# Editing an antibody Fv against a bacterial reactive intermediate/imine deaminase

The target is a bacterial reactive intermediate/imine deaminase.

Target sequence: MSKQVIFSDKVATPQVPLSRAVKVGNLIFVSGSTPYDVNHRVAKGDFRAQMVQSMESLKAILEVAGSSLDKVVKVNVILTDISNFQTMNEIYRTYFKEGNYPARTTIEAKLAGKDFLLEIECVAEA

Starting Fv, numbered sequentially along each chain (H: marks heavy-chain residues, L: light-chain residues, and target residues have no prefix): VH: EVQLVESGGGLVQPGGSLRLSCAASGFTFSDYTMSWVRQAPGKGLEWVASIVVGYGKPDYADSVKGRFTISADTSKNTAYLQMNSLRAEDTAVYYCARHNEKIIFFDLWGQGTLVTVSS VL: DIQMTQSPSSLSASVGDRVTITCRASQDIKNFFAWYQQKPGKAPKLLIYSADKLQSGVPSRFSGSGSGTDFTLTISSLQPEDFATYYCQQKLSYLTTFGQGTKVEIK

All structures here, and all verdicts on whether an edit helps, harms or preserves binding, come from computation rather than measurement.

## Step 1: L:F32L

L:F32L is predicted to weaken binding. In CDR-L1, L:Phe32 rests against Val52 and Ile91, a hydrophobic patch on the target's helices. Leucine keeps Ile91 but loses Val52, probably because it is too small to span the patch. The starting design remains the running best.

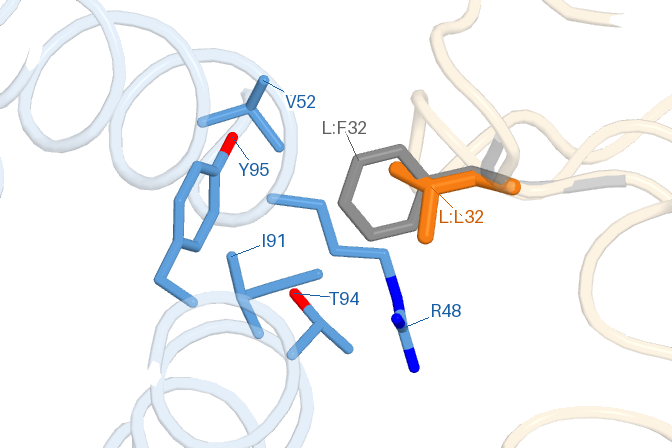
L:F32L near target Val52 and Ile91, with the old side chain gray, the new one orange and target residues blue. These views use one predicted model apiece and draw its polar contacts as dashes; some don't hold up in repeat predictions, and the text doesn't count them.

## Step 2: H:I104P + L:F32W + L:K91H

With H:I104P + L:F32W + L:K91H, the Fv is predicted to bind more tightly. L:Trp32 covers Val52 and Ile91 and extends to Arg48 and Thr94. In CDR-L3, L:His91 keeps the backbone hydrogen bond to Arg48 and now also lies against that residue, without lysine's full positive charge. H:Pro104 in CDR-H3 touches Glu90, as isoleucine did.

The broader packing plausibly outweighs losing the H:Lys102 salt bridge to Glu98 and the L:Lys30 contact with Val52, though no single edit can be credited. All three enter the running best.

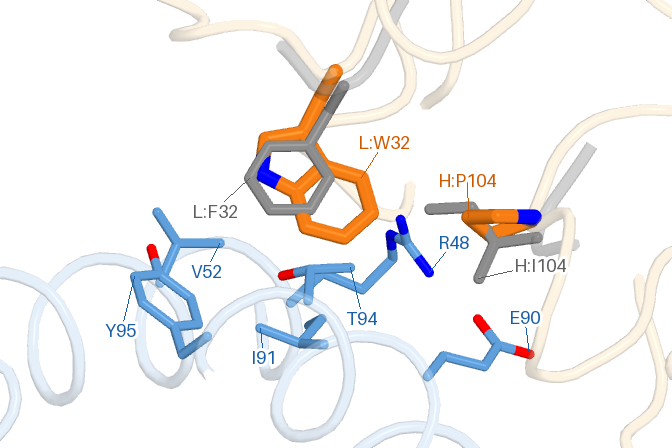
L:F32W and H:I104P near target Arg48, Val52, Glu90, Ile91 and Thr94.

## Step 3: H:D31R + H:Y32F

The modelled interaction gets weaker with H:D31R + H:Y32F, both in CDR-H1. The backbone of H:Asp31 hydrogen-bonds to Gln86, whereas arginine only grazes it. Tyrosine and phenylalanine at H:32 are equally peripheral. The lost bond is a possible cause, and neither edit is kept.

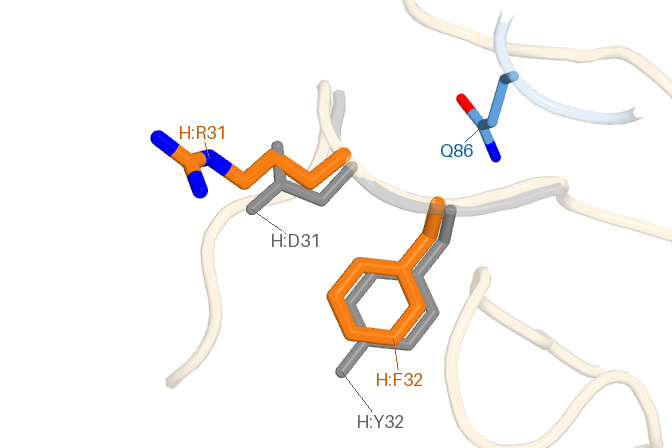
H:D31R and H:Y32F beside target Gln86.

## Step 4: H:Y55V + L:W32E

H:Y55V + L:W32E is predicted to bind far worse, and the variant cannot be placed reliably on the target. In the running best, H:Tyr55 of CDR-H2 lies against Ile82, Ser83 and Phe85, while L:Trp32 covers the Val52 patch. Replacing one ring with a short branch and the other with a charge probably undermines both sites. The pair is dropped.

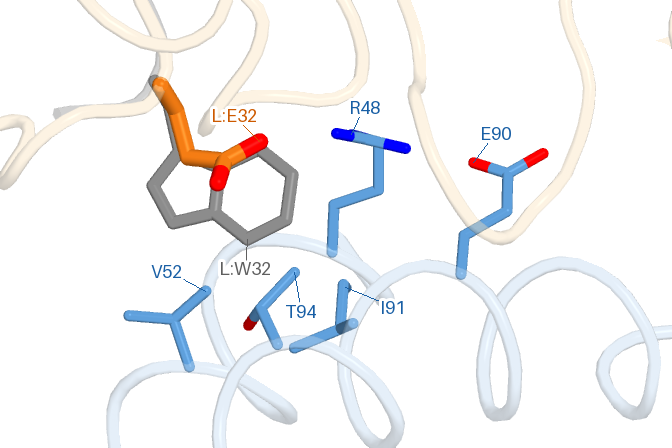
L:W32E laid onto the earlier pose, near target Arg48, Val52, Ile91 and Thr94.

## Step 5: H:K57H + L:S93G

H:K57H + L:S93G is predicted to weaken binding greatly, leaving no dependable model of the complex. H:Lys57 in CDR-H2 normally meets Ser83 and Asn84, and L:Ser93 in CDR-L3 hydrogen-bonds to Asp46 in a target loop. Histidine has less reach, and glycine has no hydroxyl and may loosen its loop. Either could matter, and neither is retained.

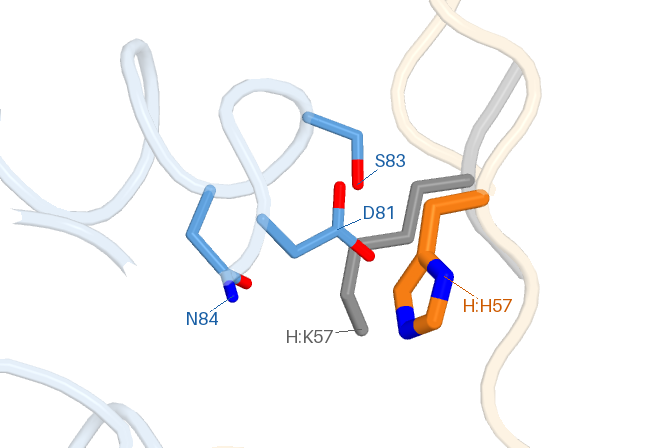
H:K57H laid onto the earlier pose, near target Asp81, Ser83 and Asn84.

## Step 6: H:T33L + H:E101R + L:L92I

Given H:T33L + H:E101R + L:L92I, the Fv is predicted to bind much more weakly, and in a different pose. Before, H:Thr33 hydrogen-bonds to Gln86, H:Glu101 hydrogen-bonds to Asn89 and forms a salt bridge with Arg93, and L:Leu92 touches Val52 while pairing backbones with Ala49.

Afterwards, H:Arg101 hydrogen-bonds to Thr94 and leans on Tyr95, H:Leu33 brushes Thr94, and L:Ile92 skims Gln86 and Glu90. These contacts apparently make up little of the loss, and the running best stands.

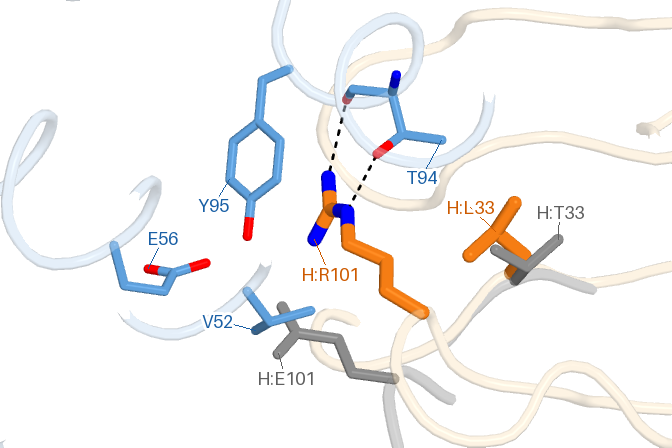
H:E101R and H:T33L, with the old binder laid onto the new pose, near target Val52, Glu56, Thr94 and Tyr95.

## Step 7: H:Y32W + H:K57M + L:L92I

The modelled interaction becomes far weaker with H:Y32W + H:K57M + L:L92I, and no trustworthy pose emerges. Tryptophan adds bulk where H:Tyr32 hardly reaches Gln86. Methionine removes the H:Lys57 amine beside polar Ser83 and Asn84. Isoleucine branches closer to the backbone than L:Leu92, which might disturb the pairing with Ala49. Their effects cannot be separated, and all are discarded.

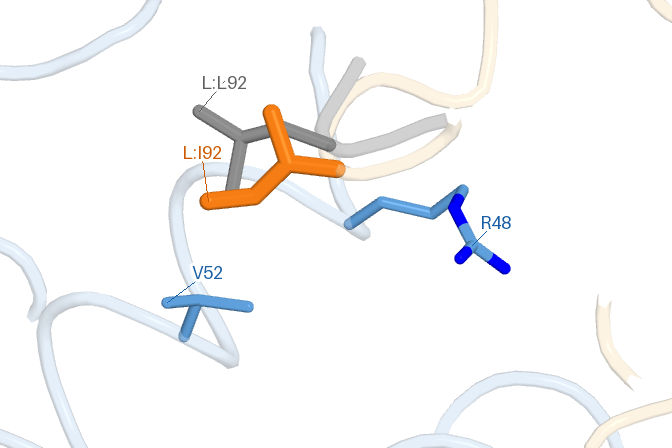
L:L92I laid onto the earlier pose, near target Arg48 and Val52.

## Step 8: H:E101R

On its own, H:E101R is predicted to bind far worse, with its placement uncertain. H:Glu101 in CDR-H3 sits against the helix carrying Asn89, Glu90 and Arg93. In that pose, arginine would turn the salt bridge with Arg93 into repulsion, a likely explanation that may also apply to step 6. Glutamate stays.

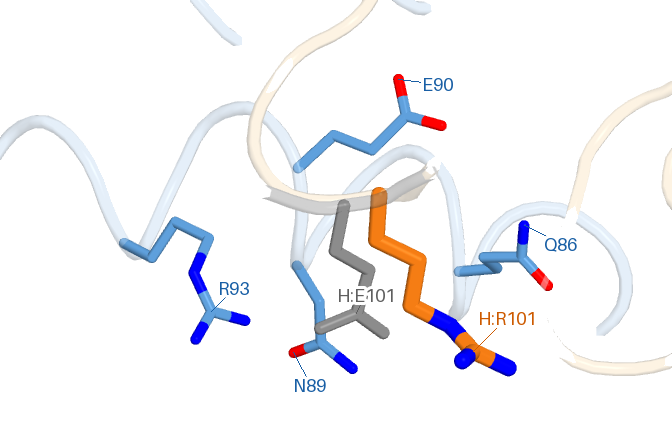
H:E101R laid onto the earlier pose, near target Gln86, Asn89, Glu90 and Arg93.

## Step 9: H:Y32S + L:Y94D

H:Y32S + L:Y94D is predicted to strengthen binding. L:Tyr94 in CDR-L3 contacts only Asp46, through packing and a backbone hydrogen bond. Aspartate keeps both, adds packing with Phe47 and Arg48, and hydrogen-bonds to their backbones.

A carboxylate suits the exposed backbone NH groups at the start of a helix, which may offset the like charge of nearby Asp46. H:Ser32 stays marginal to Gln86, and H:Lys102 stops resting on Arg93. The pair joins the running best.

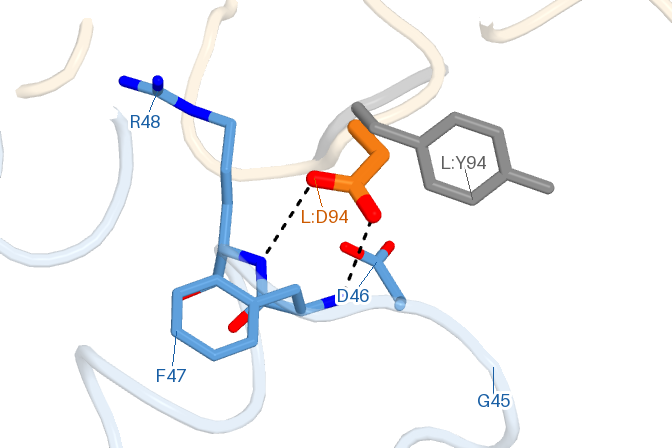
L:Y94D near target Gly45, Asp46, Phe47 and Arg48.

## Step 10: H:P58K

With H:P58K, the Fv is predicted to bind better. Neither residue at this CDR-H2 position makes lasting contact with the target. Nearby, H:Lys57 gains Thr87 and H:Tyr55 loses Ile82, while H:Lys102 approaches the like-charged Arg93. Removing proline may let the loop settle differently, but the contacts do not clearly explain the gain. The edit is carried forward.

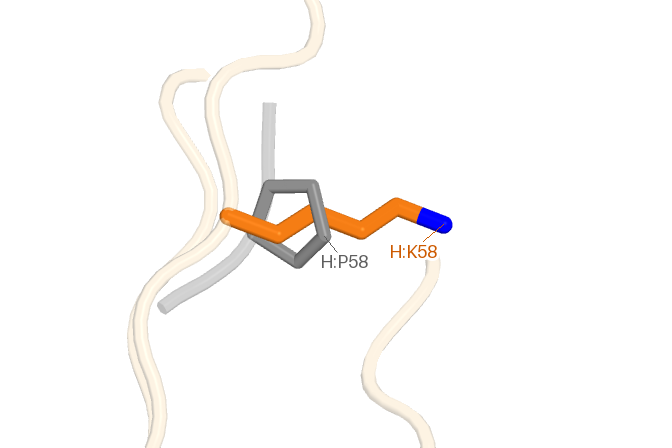
H:P58K, with no target residue close enough to be drawn.

## Step 11: H:N100T + L:H91K + L:D94Y

H:N100T + L:H91K + L:D94Y is predicted to bind more weakly. L:Tyr94 gives up the hydrogen bonds to the Phe47 and Arg48 backbones, and L:Lys91 keeps its contacts but brings positive charge close to Arg48. Both plausibly cost something. H:100 only grazes Glu90 either way, and H:Lys57 loses Thr87. The running best is unchanged.

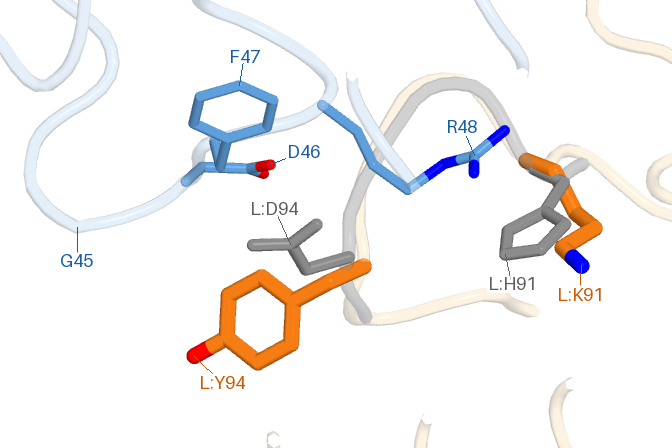
L:D94Y and L:H91K near target Asp46, Phe47 and Arg48.

## Step 12: H:S32R + H:E101N + L:D94I

The modelled interaction gets much weaker with H:S32R + H:E101N + L:D94I. H:Asn101 loses the Arg93 salt bridge and all steady contact. L:Ile94 still meets Asp46 and Arg48, but its side chain cannot accept backbone hydrogen bonds. H:Arg32 remains peripheral.

Elsewhere, H:His99 loses its hydrogen bond to Glu90 and H:Lys57 leaves Asn84 and Thr87, although H:Pro104 gains Arg48. Removing both carboxylates probably drives the decline, and nothing is kept.

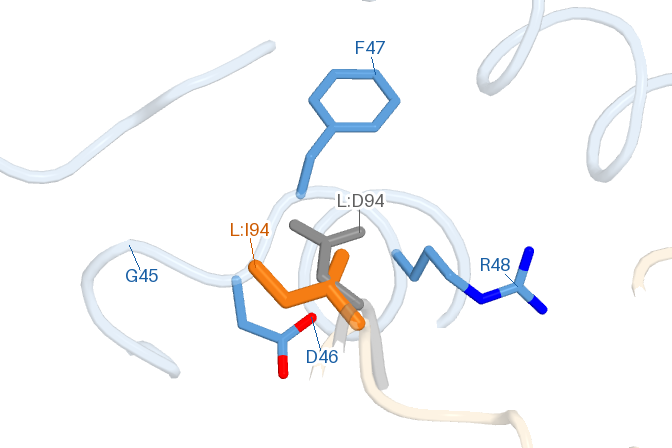
L:D94I near target Asp46, Phe47 and Arg48.

## Step 13: H:S32Q + L:W32T

H:S32Q + L:W32T is predicted to bind worse. L:Trp32 covers Val52, Ile91 and Thr94, and threonine holds on to none of them. H:Gln32 scarcely meets Gln86, just like serine, so the uncovered patch is the likelier cause. Both edits are set aside.

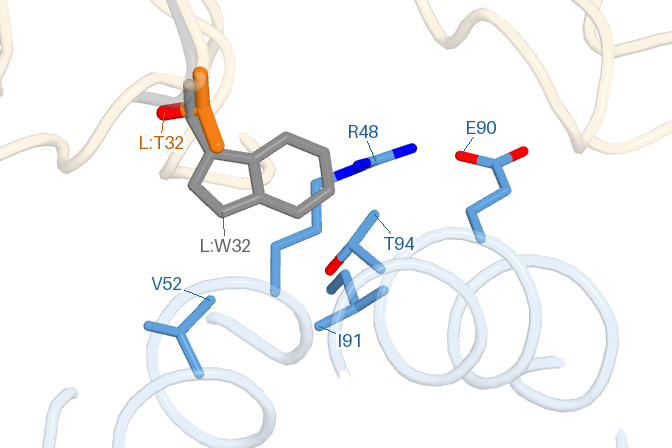
L:W32T near target Val52, Ile91 and Thr94.

## Step 14: L:D94N

L:D94N is predicted to weaken binding. Asparagine retains Asp46 and the hydrogen bond to the Arg48 backbone, but loses Phe47. Farther off, H:Lys57 slips from Asn84 and Thr87, and H:Glu101 from Asn89. Since asparagine is nearly aspartate's size, the carboxylate itself seems to matter, even beside Asp46. Aspartate stays.

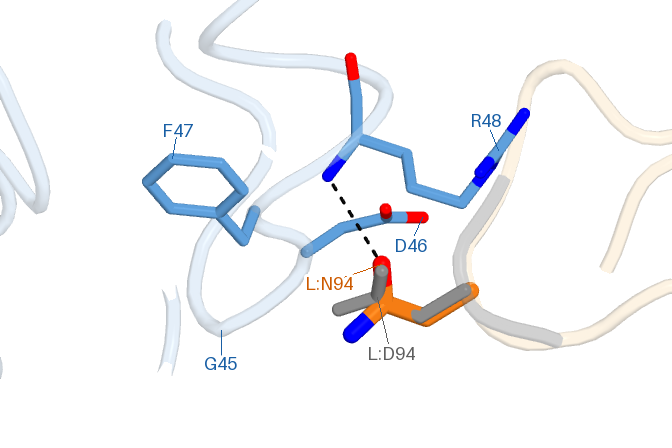
L:D94N near target Asp46, Phe47 and Arg48.

## Step 15: H:P104M + L:W32Y

With H:P104M + L:W32Y, predicted binding is about the same. L:Tyr32 covers Val52, Ile91 and Thr94 as tryptophan does, and adds a hydrogen bond to Thr94. H:Met104 rests on Glu90 and Ile91, where proline now only brushes Arg48 and Glu90. L:Leu92 gains packing with Ala49, and H:Lys102 moves away from Arg93. These apparent gains bring no clear advantage, so the running best holds.

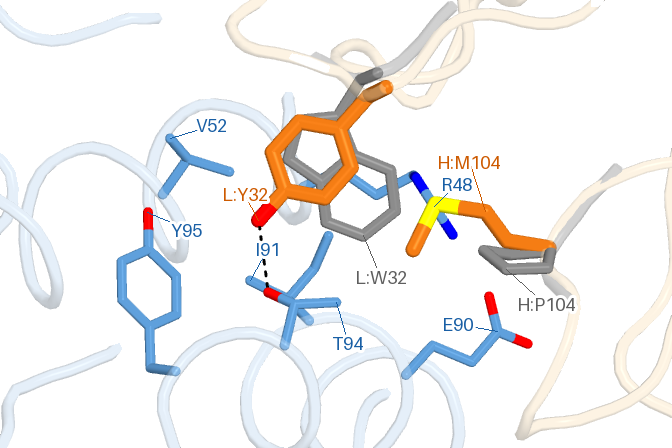
L:W32Y and H:P104M near target Val52, Glu90, Ile91 and Thr94.

## Step 16: H:Y55L + H:K57W + H:K102E

The Fv with H:Y55L + H:K57W + H:K102E is predicted to bind far more weakly, and its pose is unresolved. Leucine removes the ring that meets Ser83, Phe85 and Gln86. Tryptophan replaces a slender lysine that runs along Ser83, Asn84 and Thr87 and hydrogen-bonds to Asn84. H:Glu102 might be expected to suit Arg93, but any benefit is hidden in this combination. None is adopted.

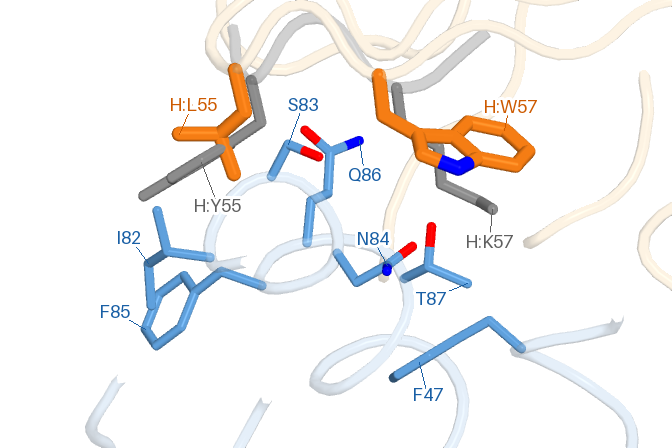
H:K57W and H:Y55L laid onto the earlier pose, near target Ser83, Asn84, Phe85, Gln86 and Thr87.

## Step 17: H:N100T + L:D94Y

The modelled interaction weakens with H:N100T + L:D94Y. L:Tyr94 keeps only packing against Asp46, L:Leu92 loses its backbone bond with Ala49, and H:Lys57 loses Thr87. H:Thr100 stays at the fringe of Glu90. With L:His91 intact, this shows that the decline in step 11 does not require L:H91K, and again points toward the missing aspartate. The pair is not kept.

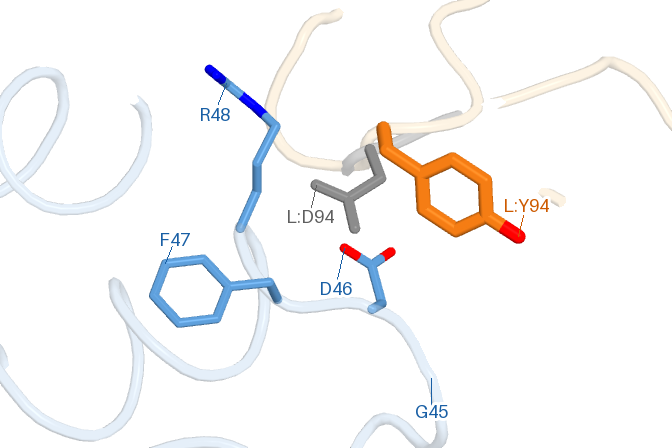
L:D94Y near target Asp46, Phe47 and Arg48.

## The overall best design

The best design comes from step 10 and carries H:Y32S + H:P58K + H:I104P + L:F32W + L:K91H + L:Y94D. It is predicted to bind far better than the start, with a confidently modelled interface.

Final sequence: VH: EVQLVESGGGLVQPGGSLRLSCAASGFTFSDSTMSWVRQAPGKGLEWVASIVVGYGKKDYADSVKGRFTISADTSKNTAYLQMNSLRAEDTAVYYCARHNEKIPFFDLWGQGTLVTVSS VL: DIQMTQSPSSLSASVGDRVTITCRASQDIKNWFAWYQQKPGKAPKLLIYSADKLQSGVPSRFSGSGSGTDFTLTISSLQPEDFATYYCQQHLSDLTTFGQGTKVEIK

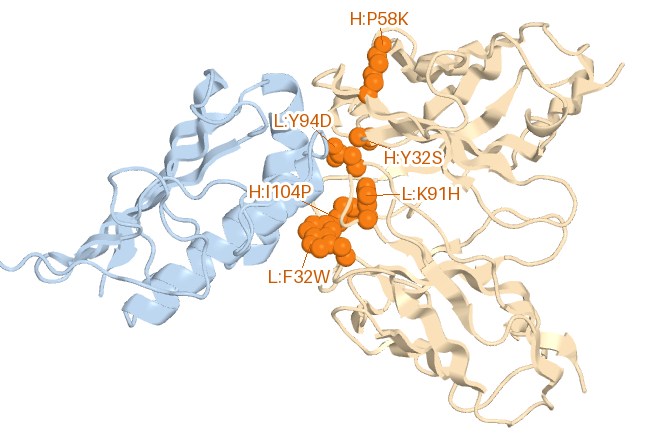
The whole final complex, with the target pale blue, the binder pale orange and side chains that differ from the start as orange spheres.

## What this target wants from a binder

On the light chain, the predictions favor a large aromatic at L:32 over Val52, Ile91 and Thr94, with tryptophan and tyrosine both workable. They favor aspartate at L:94 to engage the backbones of Phe47 and Arg48. Around it, the best model has L:His91 against Arg48, L:Leu92 at Ala49 and Val52, and L:Ser93 bonded to Asp46.

On the heavy chain, they favor glutamate at H:101 opposite Arg93, and lysine over proline at H:58, apparently for indirect reasons. H:Asp31 and H:His99 supply hydrogen bonds to Gln86 and Glu90. The ring of H:Tyr55 and the long polar side chain of H:Lys57 appear worth keeping along the Ser83 to Thr87 stretch, though neither is tested alone.

The predictions argue against small or charged residues at L:32, neutral replacements for L:Asp94, and above all a positive charge at H:101.